Fitting a nanobody to a helical surface of inosine-5'-monophosphate dehydrogenase

The site posed a problem of shape and polarity: a binder had to cover an uneven patch of hydrophobic side chains on helices while accommodating the polar and charged groups beside it. The target was inosine-5'-monophosphate dehydrogenase from Eubacteriales, possibly a single domain of it. All structures and binding outcomes here were computed predictions, not measurements.

Target sequence: MKIRDIMHYEVVMLNPEDTVKKALDLMNEKKINGAPVVDKYRKLQGIVVKADIYRFLIEEGHYDTYPISNIMTKSVVTADIDEDIVDAAQKIIENNIEAIPILEDKKVVGLLSMENIIEHFIELNKRR

Starting nanobody: EVQLVESGGGLVQAGGSLRLSCVASGITRDLNIVAWYRQPPGNERDWVATILFSYEIYADSVKGRFTVSRDNAKNTLYLQMNSLEPEDTATYYCWDYFEQIWGQGTLVTVSS

Predicted complex (target, then binder):
């Protein structure tokens, strides 16, 4: 079973120059805790999560007008859309993360969560 | 050769408990994606429970009554069935995702 078989292509993406305020507002509006950061060609530059935003804003001299490139995690575990979903699940668990950016032809096309994988396995199990 | 062999089935009265075992032979890896299914007499096979790595997932009909577990050192998958009801009467099968194989089944009969 490949990631492309279960992937939904609607994902919230940020740009490195977006402000911390824009990122936080968007995450609150969409009810998400993190998003991939991509350039204008949708190449992955990093990932930002709410927890990192809050830790950044607590420190003196840090403002929500700063670009998210200052706080994003640049070393991001990813998977290719043609990888097996089990391999993606193992990456999520092994790296103690909740979601993983999905790439097609080096571009971010989605975000896969363990919740998505579990929902798929529930549906698969019901059909066996 | 890879095989799954279920055991622990039998006759039990409603409200009782049983523990099923599924021994995986010929598999040296951990049992990371394994499941229990059941087939009631004259009916189609129904999903019961799945281990997905560190997660345990249950069908609504058994949630709170059944517990799936494993012992990787013994290559064994377990199903603890509590508060059994006559509707739980079925042949129970284990299944391994990586090998895409079924066990032979073990019959559970719950009498009123």
């Amino acid at each position: 079973m490949k990631i492309r078989d279960i992937m939904h292509y609607e994902v919230v993406m940020l740009n490195p120059e977006d402000t911390v305020k824009k990122a936080l507002d968007l995450m609150n509006e969409k009810k998400i805790n993190g998003a991939p950061v991509v350039d204008k060609y949708r190449k992955l530059q990093g990932i930002v999560v709410k927890a990192d935003i809050y830790r950044f804003l607590i420190e003196e001299g840090h403002y929500d007008t700063y670009p998210i490139s200052n706080i994003m995690t640049k070393s991001v575990v990813t998977a290719d859309i043609d990888e097996d979903i089990v391999d993606a699940a193992q990456k999520i668990i092994e790296n103690n993360i909740e979601a993983i950016p999905i790439l097609e032809d080096k571009k971010v096309v989605g975000l896969l969560s363990m919740e998505n994988i579990i929902e798929h396995f529930i549906e698969l199990n019901k059909r066996r | 050769e890879v095989q799954l062999v279920e055991s622990g089935g039998g006759l039990v009265q409603a409200g009782g408990s049983l523990r099923l075992s599924c021994v995986a032979s010929g598999i040296t890896r951990d049992l990371n994606i394994v499941a229990w299914y059941r087939q009631p007499p004259g009916n189609e096979r129904d999903w019961v429970a799945t281990i997905l790595f560190s997660y345990e997932i249950y069908a609504d009909s058994v949630k709170g009554r059944f517990t799936v577990s494993r012992d990787n050192a013994k290559n064994t998958l377990y199903l603890q069935m509590n508060s059994l009801e006559p509707e739980d009467t079925a042949t129970y099968y284990c299944w391994d995702y990586f090998e895409q194989i079924w066990g032979q089944g073990t019959l559970v009969t719950v009498s009123s």

Numbering ran sequentially along each chain, not by an antibody scheme. In the starting model, the binder's CDR2 residues Leu52, Phe53, Tyr55 and Ile57 covered much of the hydrophobic patch, joined by Ile33 of CDR1 and Tyr97 and Phe98 of CDR3. Binder Tyr37 and Thr50 hydrogen-bonded to target Asn125, while binder Tyr37, Trp95 and Trp102 lay against target Arg128. Each mutant was made from the current lead, initially this design.

Against the target, the mutant with Ser54 to Ala, Ile57 to Phe and Tyr97 to Leu was predicted to perform far worse than the current lead. Binder Ile57 had rested on target Ile118 and Ile122, and Tyr97 on target Val86 and Phe121, while Ser54 only grazed the surface. No reliable complex emerged, so crowding at 57 and lost aromatic packing at 97 both remained possible causes.

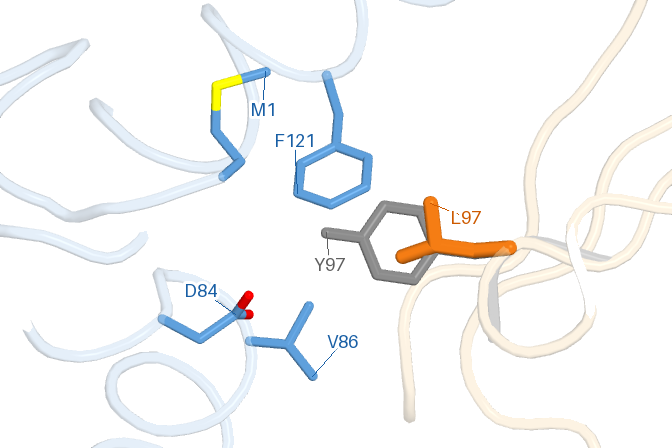
Binder Tyr97 to Leu, overlaid on the earlier pose, with the old side chain gray, the new one orange and target Met1, Asp84, Val86 and Phe121 blue. Only one of the repeated predictions is pictured each time, with dashes for its possible hydrogen bonds; only those that persist from model to model count as bonds in the text.

Under Thr50 to Ser, Phe53 to Gly and Ser54 to Thr, the interface was expected to become much weaker. Binder Phe53 had covered target Val86, Ala89, Gln90 and Ile93, and glycine offered no side chain in its place. That was a plausible cost, but the mutant could not be placed with confidence, and whether serine kept the hydrogen bond to target Asn125 was unknown.

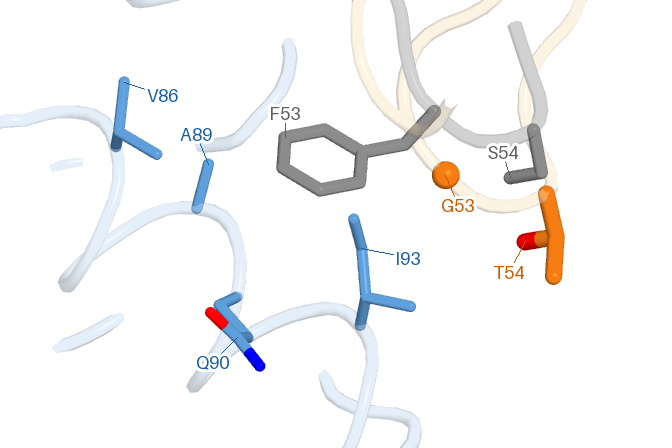
Binder Phe53 to Gly and Ser54 to Thr beside target Val86, Ala89, Gln90 and Ile93.

Predicted affinity after Phe53 to Val and Ile57 to Leu stood far below that of the current lead. Both CDR2 positions stayed hydrophobic, yet no dependable binding mode was found. Short, beta-branched valine may have failed to span the target surface from Val86 to Ile93, although its effect was not isolated.

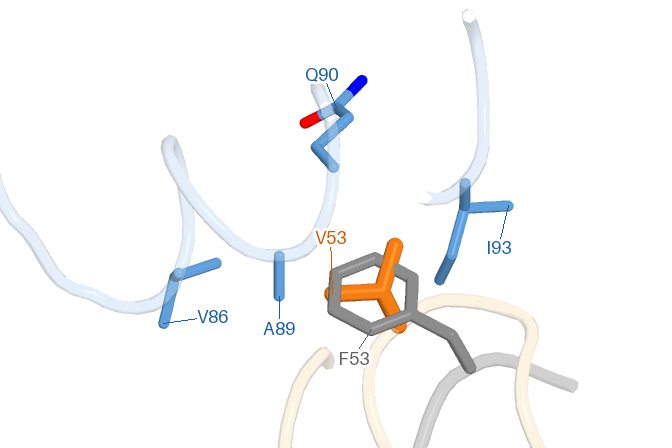
Binder Phe53 to Val facing target Val86, Ala89, Gln90 and Ile93.

For Phe53 to Leu, Ser54 to Asp and Tyr97 to Asn, the computed binding outlook was strongly negative. The mutant gave up the binder's rings at 53 and 97, both of which had met target Val86, and put a charge near target Ile93. Without a trustworthy pose, these effects could not be separated.

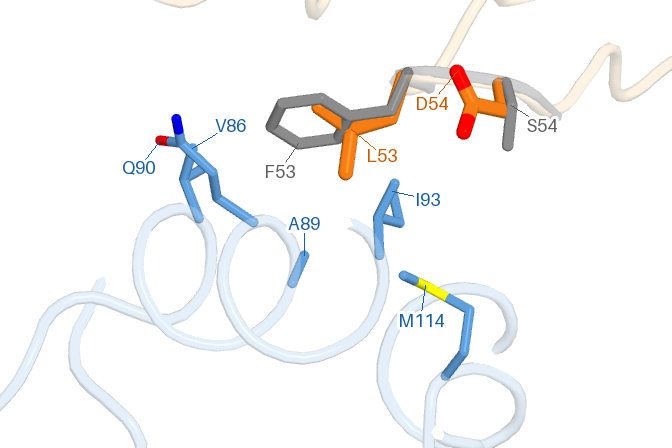
Binder Phe53 to Leu and Ser54 to Asp, overlaid on the earlier pose, near target Val86, Gln90 and Ile93.

Carrying Val34 to Met and Gln100 to Glu, the binder was predicted to bind better than the current lead. Neither new residue touched the target steadily, though Gln100 had brushed target Arg128. Elsewhere, binder Leu52 reached target Met114 and binder Tyr55 reached target Ile93, while binder Ile57 now lay on target Phe121. Direct contacts did not explain the gain, which may have reflected a small reseating of the loops. Both substitutions were carried forward.

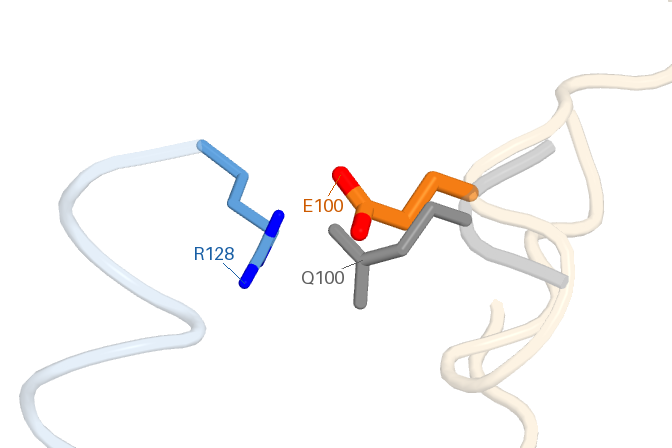
Binder Gln100 to Glu shown with target Arg128.

With Ile33 to Pro, Tyr97 to Arg and Phe98 to Leu, the binder was modelled as gripping the target far less well. All the original side chains had met target Val86, and those at 33 and 97 also met target Phe121. The mutant's placement was uncertain; proline may have distorted CDR1, and arginine probably suited this nonpolar surface poorly.

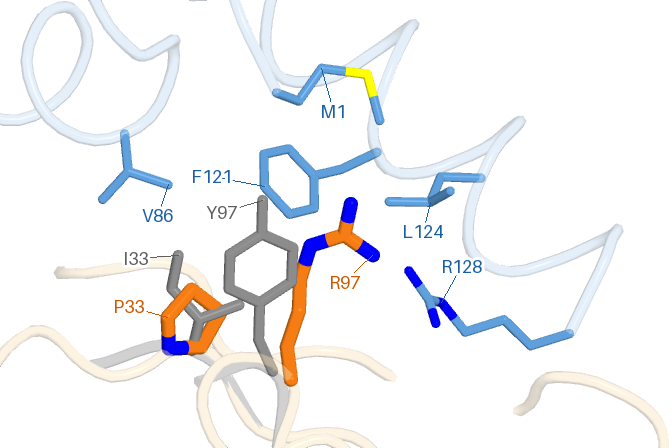
Binder Tyr97 to Arg and Ile33 to Pro, overlaid on the earlier pose, near target Val86, Phe121 and Leu124.

The mutant with Tyr55 to Pro and Ile57 to Met performed far worse than the current lead in the prediction. Binder Tyr55 had bridged target Ile93, Met114 and Ile118, alongside the contact between binder Ile57 and target Phe121. No convincing complex remained. Proline, which lacks tyrosine's reach and restricts the backbone, could have upset this part of CDR2.

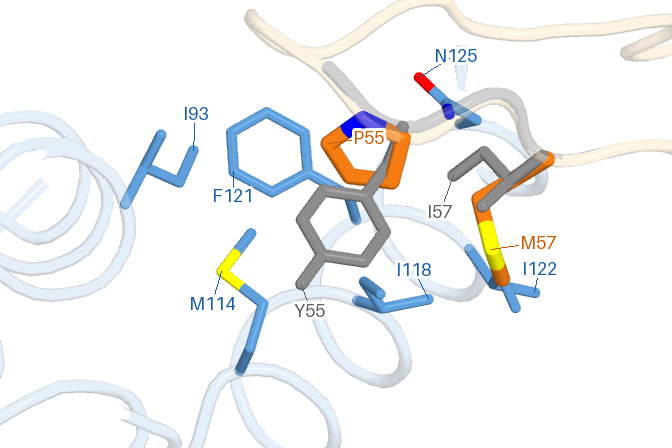
Binder Tyr55 to Pro and Ile57 to Met, overlaid on the earlier pose, near target Ile93, Met114, Ile118 and Phe121.

Under Ile33 to Ala and Ile57 to Phe, the computed interface became much weaker. Both binder isoleucines had leaned on target Phe121, and the mutant had no well-defined pose. Phenylalanine at 57 had now appeared in two poor mutants, suggesting that a rigid ring fitted badly there, though it was never tested alone.

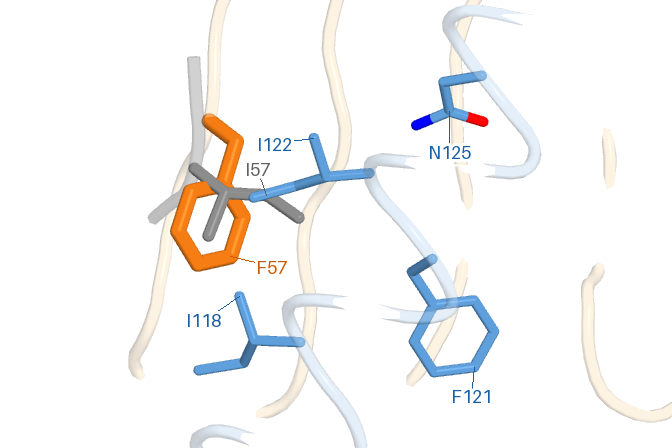
Binder Ile57 to Phe among target Ile118, Phe121, Ile122 and Asn125.

Modelled affinity after Ser54 to Lys, Ile57 to Leu and Glu100 to Asp stood above that of the current lead. Binder Asp100 formed a salt bridge with target Arg128 that the longer glutamate had not made. Binder Leu57 met target Ile118 instead of Phe121, and Lys54 had no steady partner. Binder Tyr97 gained target Leu124, while binder Phe53 lost target Gln90. The salt bridge was an attractive but unproven explanation, and all three substitutions were kept.

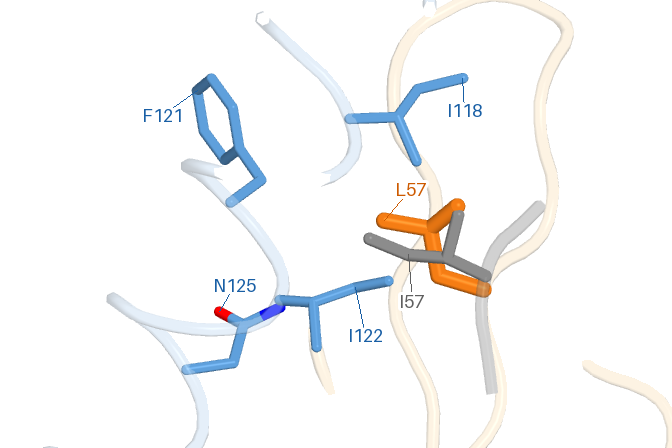
Binder Ile57 to Leu beside target Ile118, Phe121, Ile122 and Asn125.

For Leu52 to Phe and Tyr97 to Arg, the predicted binding outlook was sharply negative. Binder Phe52 kept target Ile118 and Phe121 and exchanged Met114 for Ala89 and Ile117. Binder Arg97 only skimmed target Asp84 and Val86, where tyrosine had covered Val86, Phe121 and Leu124. That lost packing may have outweighed new contacts from binder Phe53 and Leu57 to target Gln90 and Ile122, respectively.

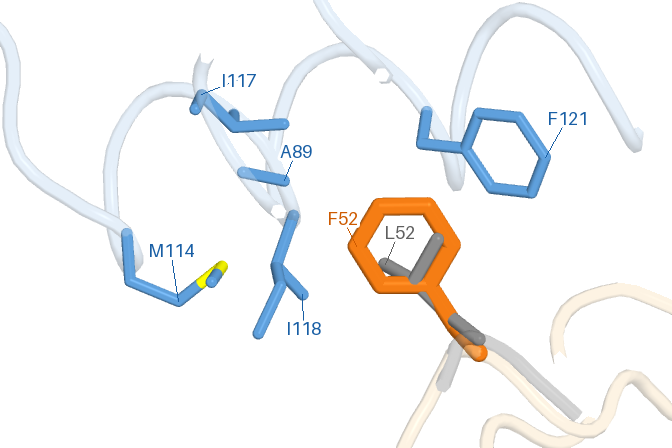
Binder Leu52 to Phe among target Ala89, Met114, Ile117, Ile118 and Phe121.

Carrying Phe53 to Tyr, Trp95 to Gln and Tyr97 to Leu, the binder was expected to bind far worse than the current lead. The substitutions added a hydroxyl near target Ala89 and Ile93 and removed CDR3 rings that had lain against target Arg128 and Phe121. Any of these could have mattered, and no reliable pose was available to distinguish them.

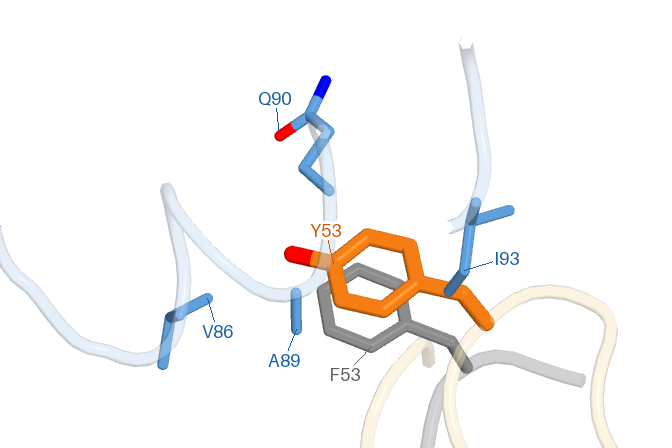
Binder Phe53 to Tyr facing target Val86, Ala89, Gln90 and Ile93.

With Phe53 to Gln and Tyr55 to Asn, the binder's predicted grip was far poorer. Together these CDR2 rings had covered target Val86, Ala89, Ile93, Met114 and Ile118. The mutant found no clear seating, probably because polar amides are costly to bury against side chains that offer little hydrogen bonding.

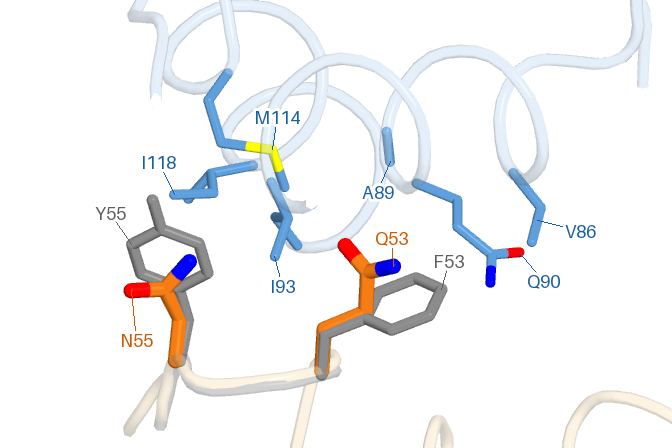
Binder Phe53 to Gln and Tyr55 to Asn, overlaid on the earlier pose, near target Val86, Ile93, Met114 and Ile118.

Against the target, the mutant with Leu57 to Met and Phe98 to Gly was computed to perform worse than the current lead. Binder Met57 traded target Ile118 for Phe121 and Ile122, and Gly98 lost the contact with target Val86. Binder Trp47 also left target Ile122, although binder Phe53 regained target Gln90. The rearranged packing apparently did not make up for the losses.

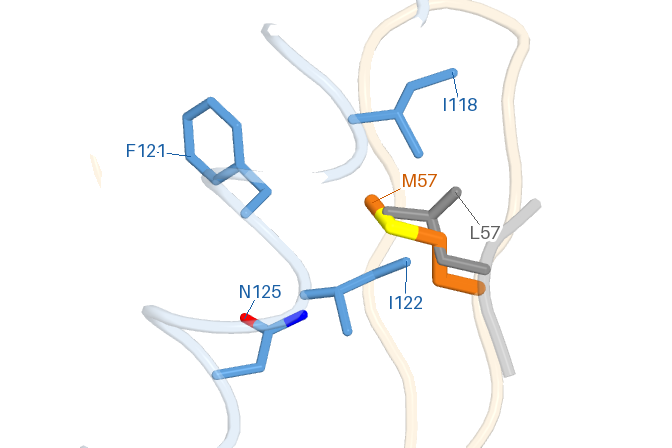
Binder Leu57 to Met near target Ile118, Phe121, Ile122 and Asn125.

Under Tyr55 to Leu, Trp95 to Gln and Phe98 to Tyr, the interface was predicted to weaken greatly. Leucine offered less surface for target Ile93, Met114 and Ile118, glutamine lacked the flat ring that had met target Arg128, and tyrosine added polarity near target Val86. These remained only candidate causes, since the complex could not be modelled with confidence.

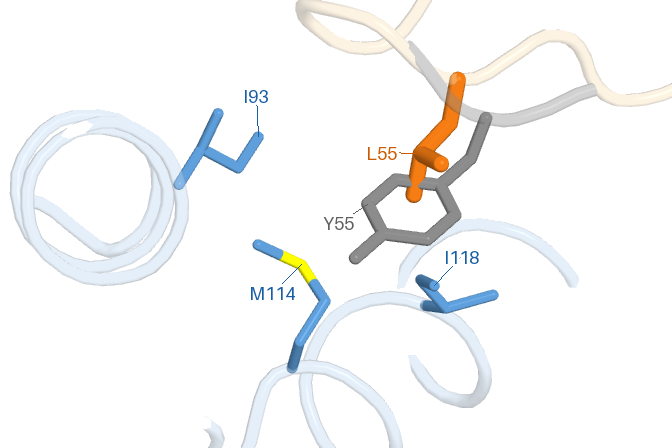
Binder Tyr55 to Leu beside target Ile93, Met114 and Ile118.

Expected affinity after Thr50 to His and Tyr55 to Trp stood far below that of the current lead. Both substitutions enlarged CDR2 residues already in contact, and no credible pose resulted. Histidine may have disrupted the hydrogen bond to target Asn125, or tryptophan may have overfilled the space by target Ile93, Met114 and Ile118.

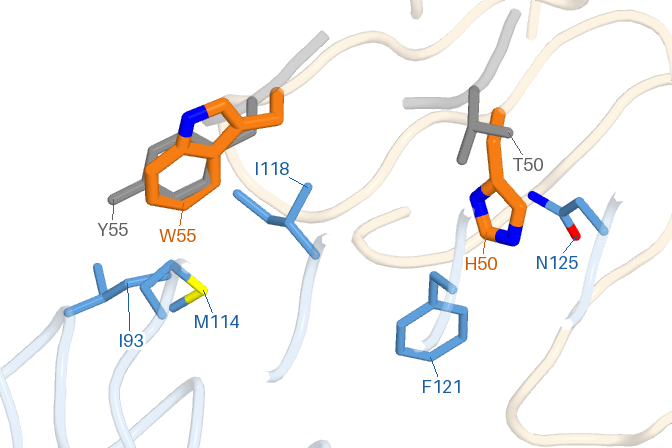
Binder Tyr55 to Trp and Thr50 to His with target Ile93, Met114, Ile118 and Asn125.

For Ile33 to Leu and Phe53 to Tyr, the modelled binding outlook was strongly negative. Binder Leu33 kept target Phe121 but lost Val86, while binder Tyr53 kept target Val86 and Ile93 and exchanged Ala89 for Gln90. So large a penalty for conservative substitutions suggested a tight fit here, sensitive to altered branching or an added hydroxyl.

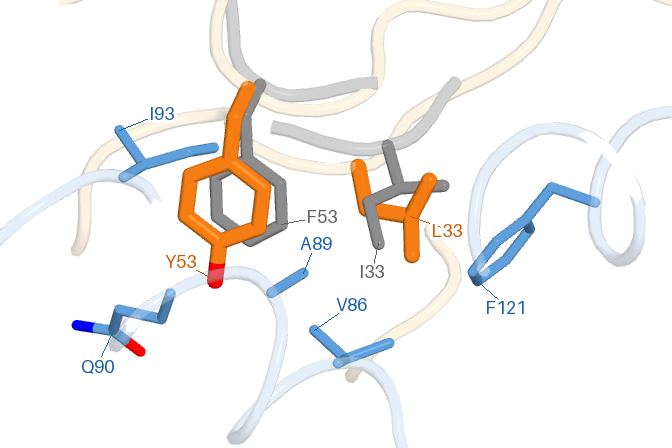
Binder Phe53 to Tyr and Ile33 to Leu with target Val86, Ala89, Ile93 and Phe121.

Carrying Ile33 to Ala and Phe53 to Leu, the binder was predicted to bind better than the current lead, and both substitutions were kept. Binder Ala33 retained target Val86 but released Phe121, and binder Leu53 held target Val86, Ala89 and Ile93 while adding Gln90. Binder Leu52 left target Met114 and Ile118 for Val86, binder Thr50 gained target Phe121, and binder Leu57 gained target Ile122. The smaller pair may have let the loops settle more snugly. Each substitution had earlier appeared in a much poorer mutant, so the accompanying residues evidently mattered.

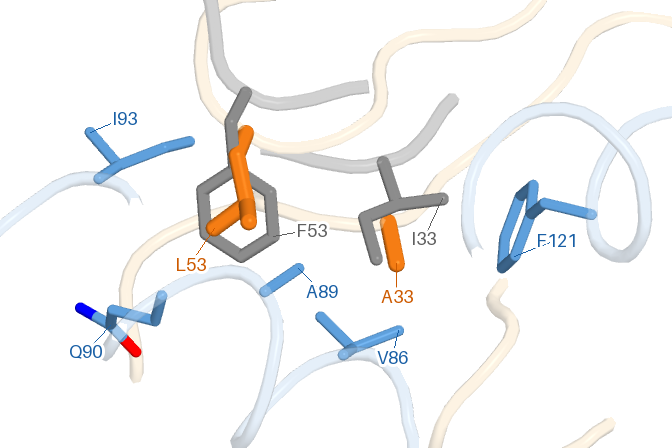
Binder Phe53 to Leu and Ile33 to Ala beside target Val86, Ala89, Gln90, Ile93 and Phe121.

The mutant with Ile33 to Ala and Phe53 to Leu was the best design overall, predicted to bind far better than the start, with moderate confidence in its modelled interface. In all, it carried Ile33 to Ala, Val34 to Met, Phe53 to Leu, Ser54 to Lys, Ile57 to Leu and Gln100 to Asp.

Final nanobody: EVQLVESGGGLVQAGGSLRLSCVASGITRDLNAMAWYRQPPGNERDWVATILLKYELYADSVKGRFTVSRDNAKNTLYLQMNSLEPEDTATYYCWDYFEDIWGQGTLVTVSS

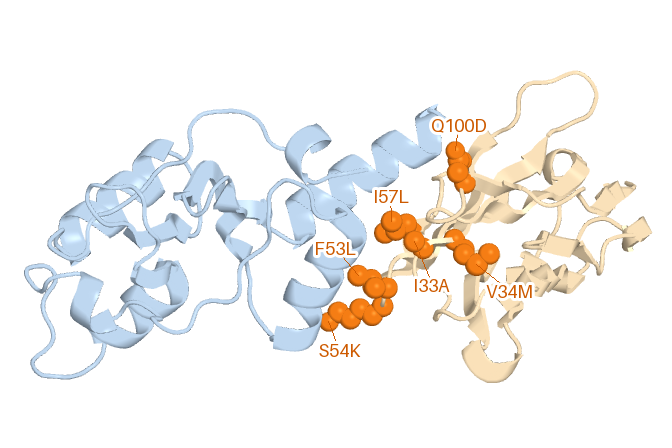
The whole final complex, with the target pale blue, the binder pale orange and side chains differing from the start as orange spheres.

The predictions favored closely sized hydrophobic side chains over the target's Val86, Ala89, Ile93, Ile118, Phe121 and Ile122. In the binder, that meant leucines at 52, 53 and 57, with alanine at 33 accompanying Leu53, and aromatic support from Trp47, Tyr55, Tyr97 and Phe98. Every mutant replacing either tyrosine fared far worse, and in the final model Tyr97 also hydrogen-bonded to target Asp84 and the backbone of target Met1. At the polar edge, the favored design kept binder Tyr37 and Thr50 hydrogen-bonded to target Asn125, and met target Arg128 with the rings of binder Tyr37, Trp95 and Trp102 and the short carboxylate of Asp100.

The predictions disfavored mutants with glycine, valine, glutamine or tyrosine at binder position 53, phenylalanine or methionine at 57, proline at 33 or 55, or replacements for Thr50, Trp95 or Phe98. Because every mutant combined substitutions, these preferences applied to combinations, and the most favorable one joined well-fitted nonpolar packing to specific polar partners at its edge.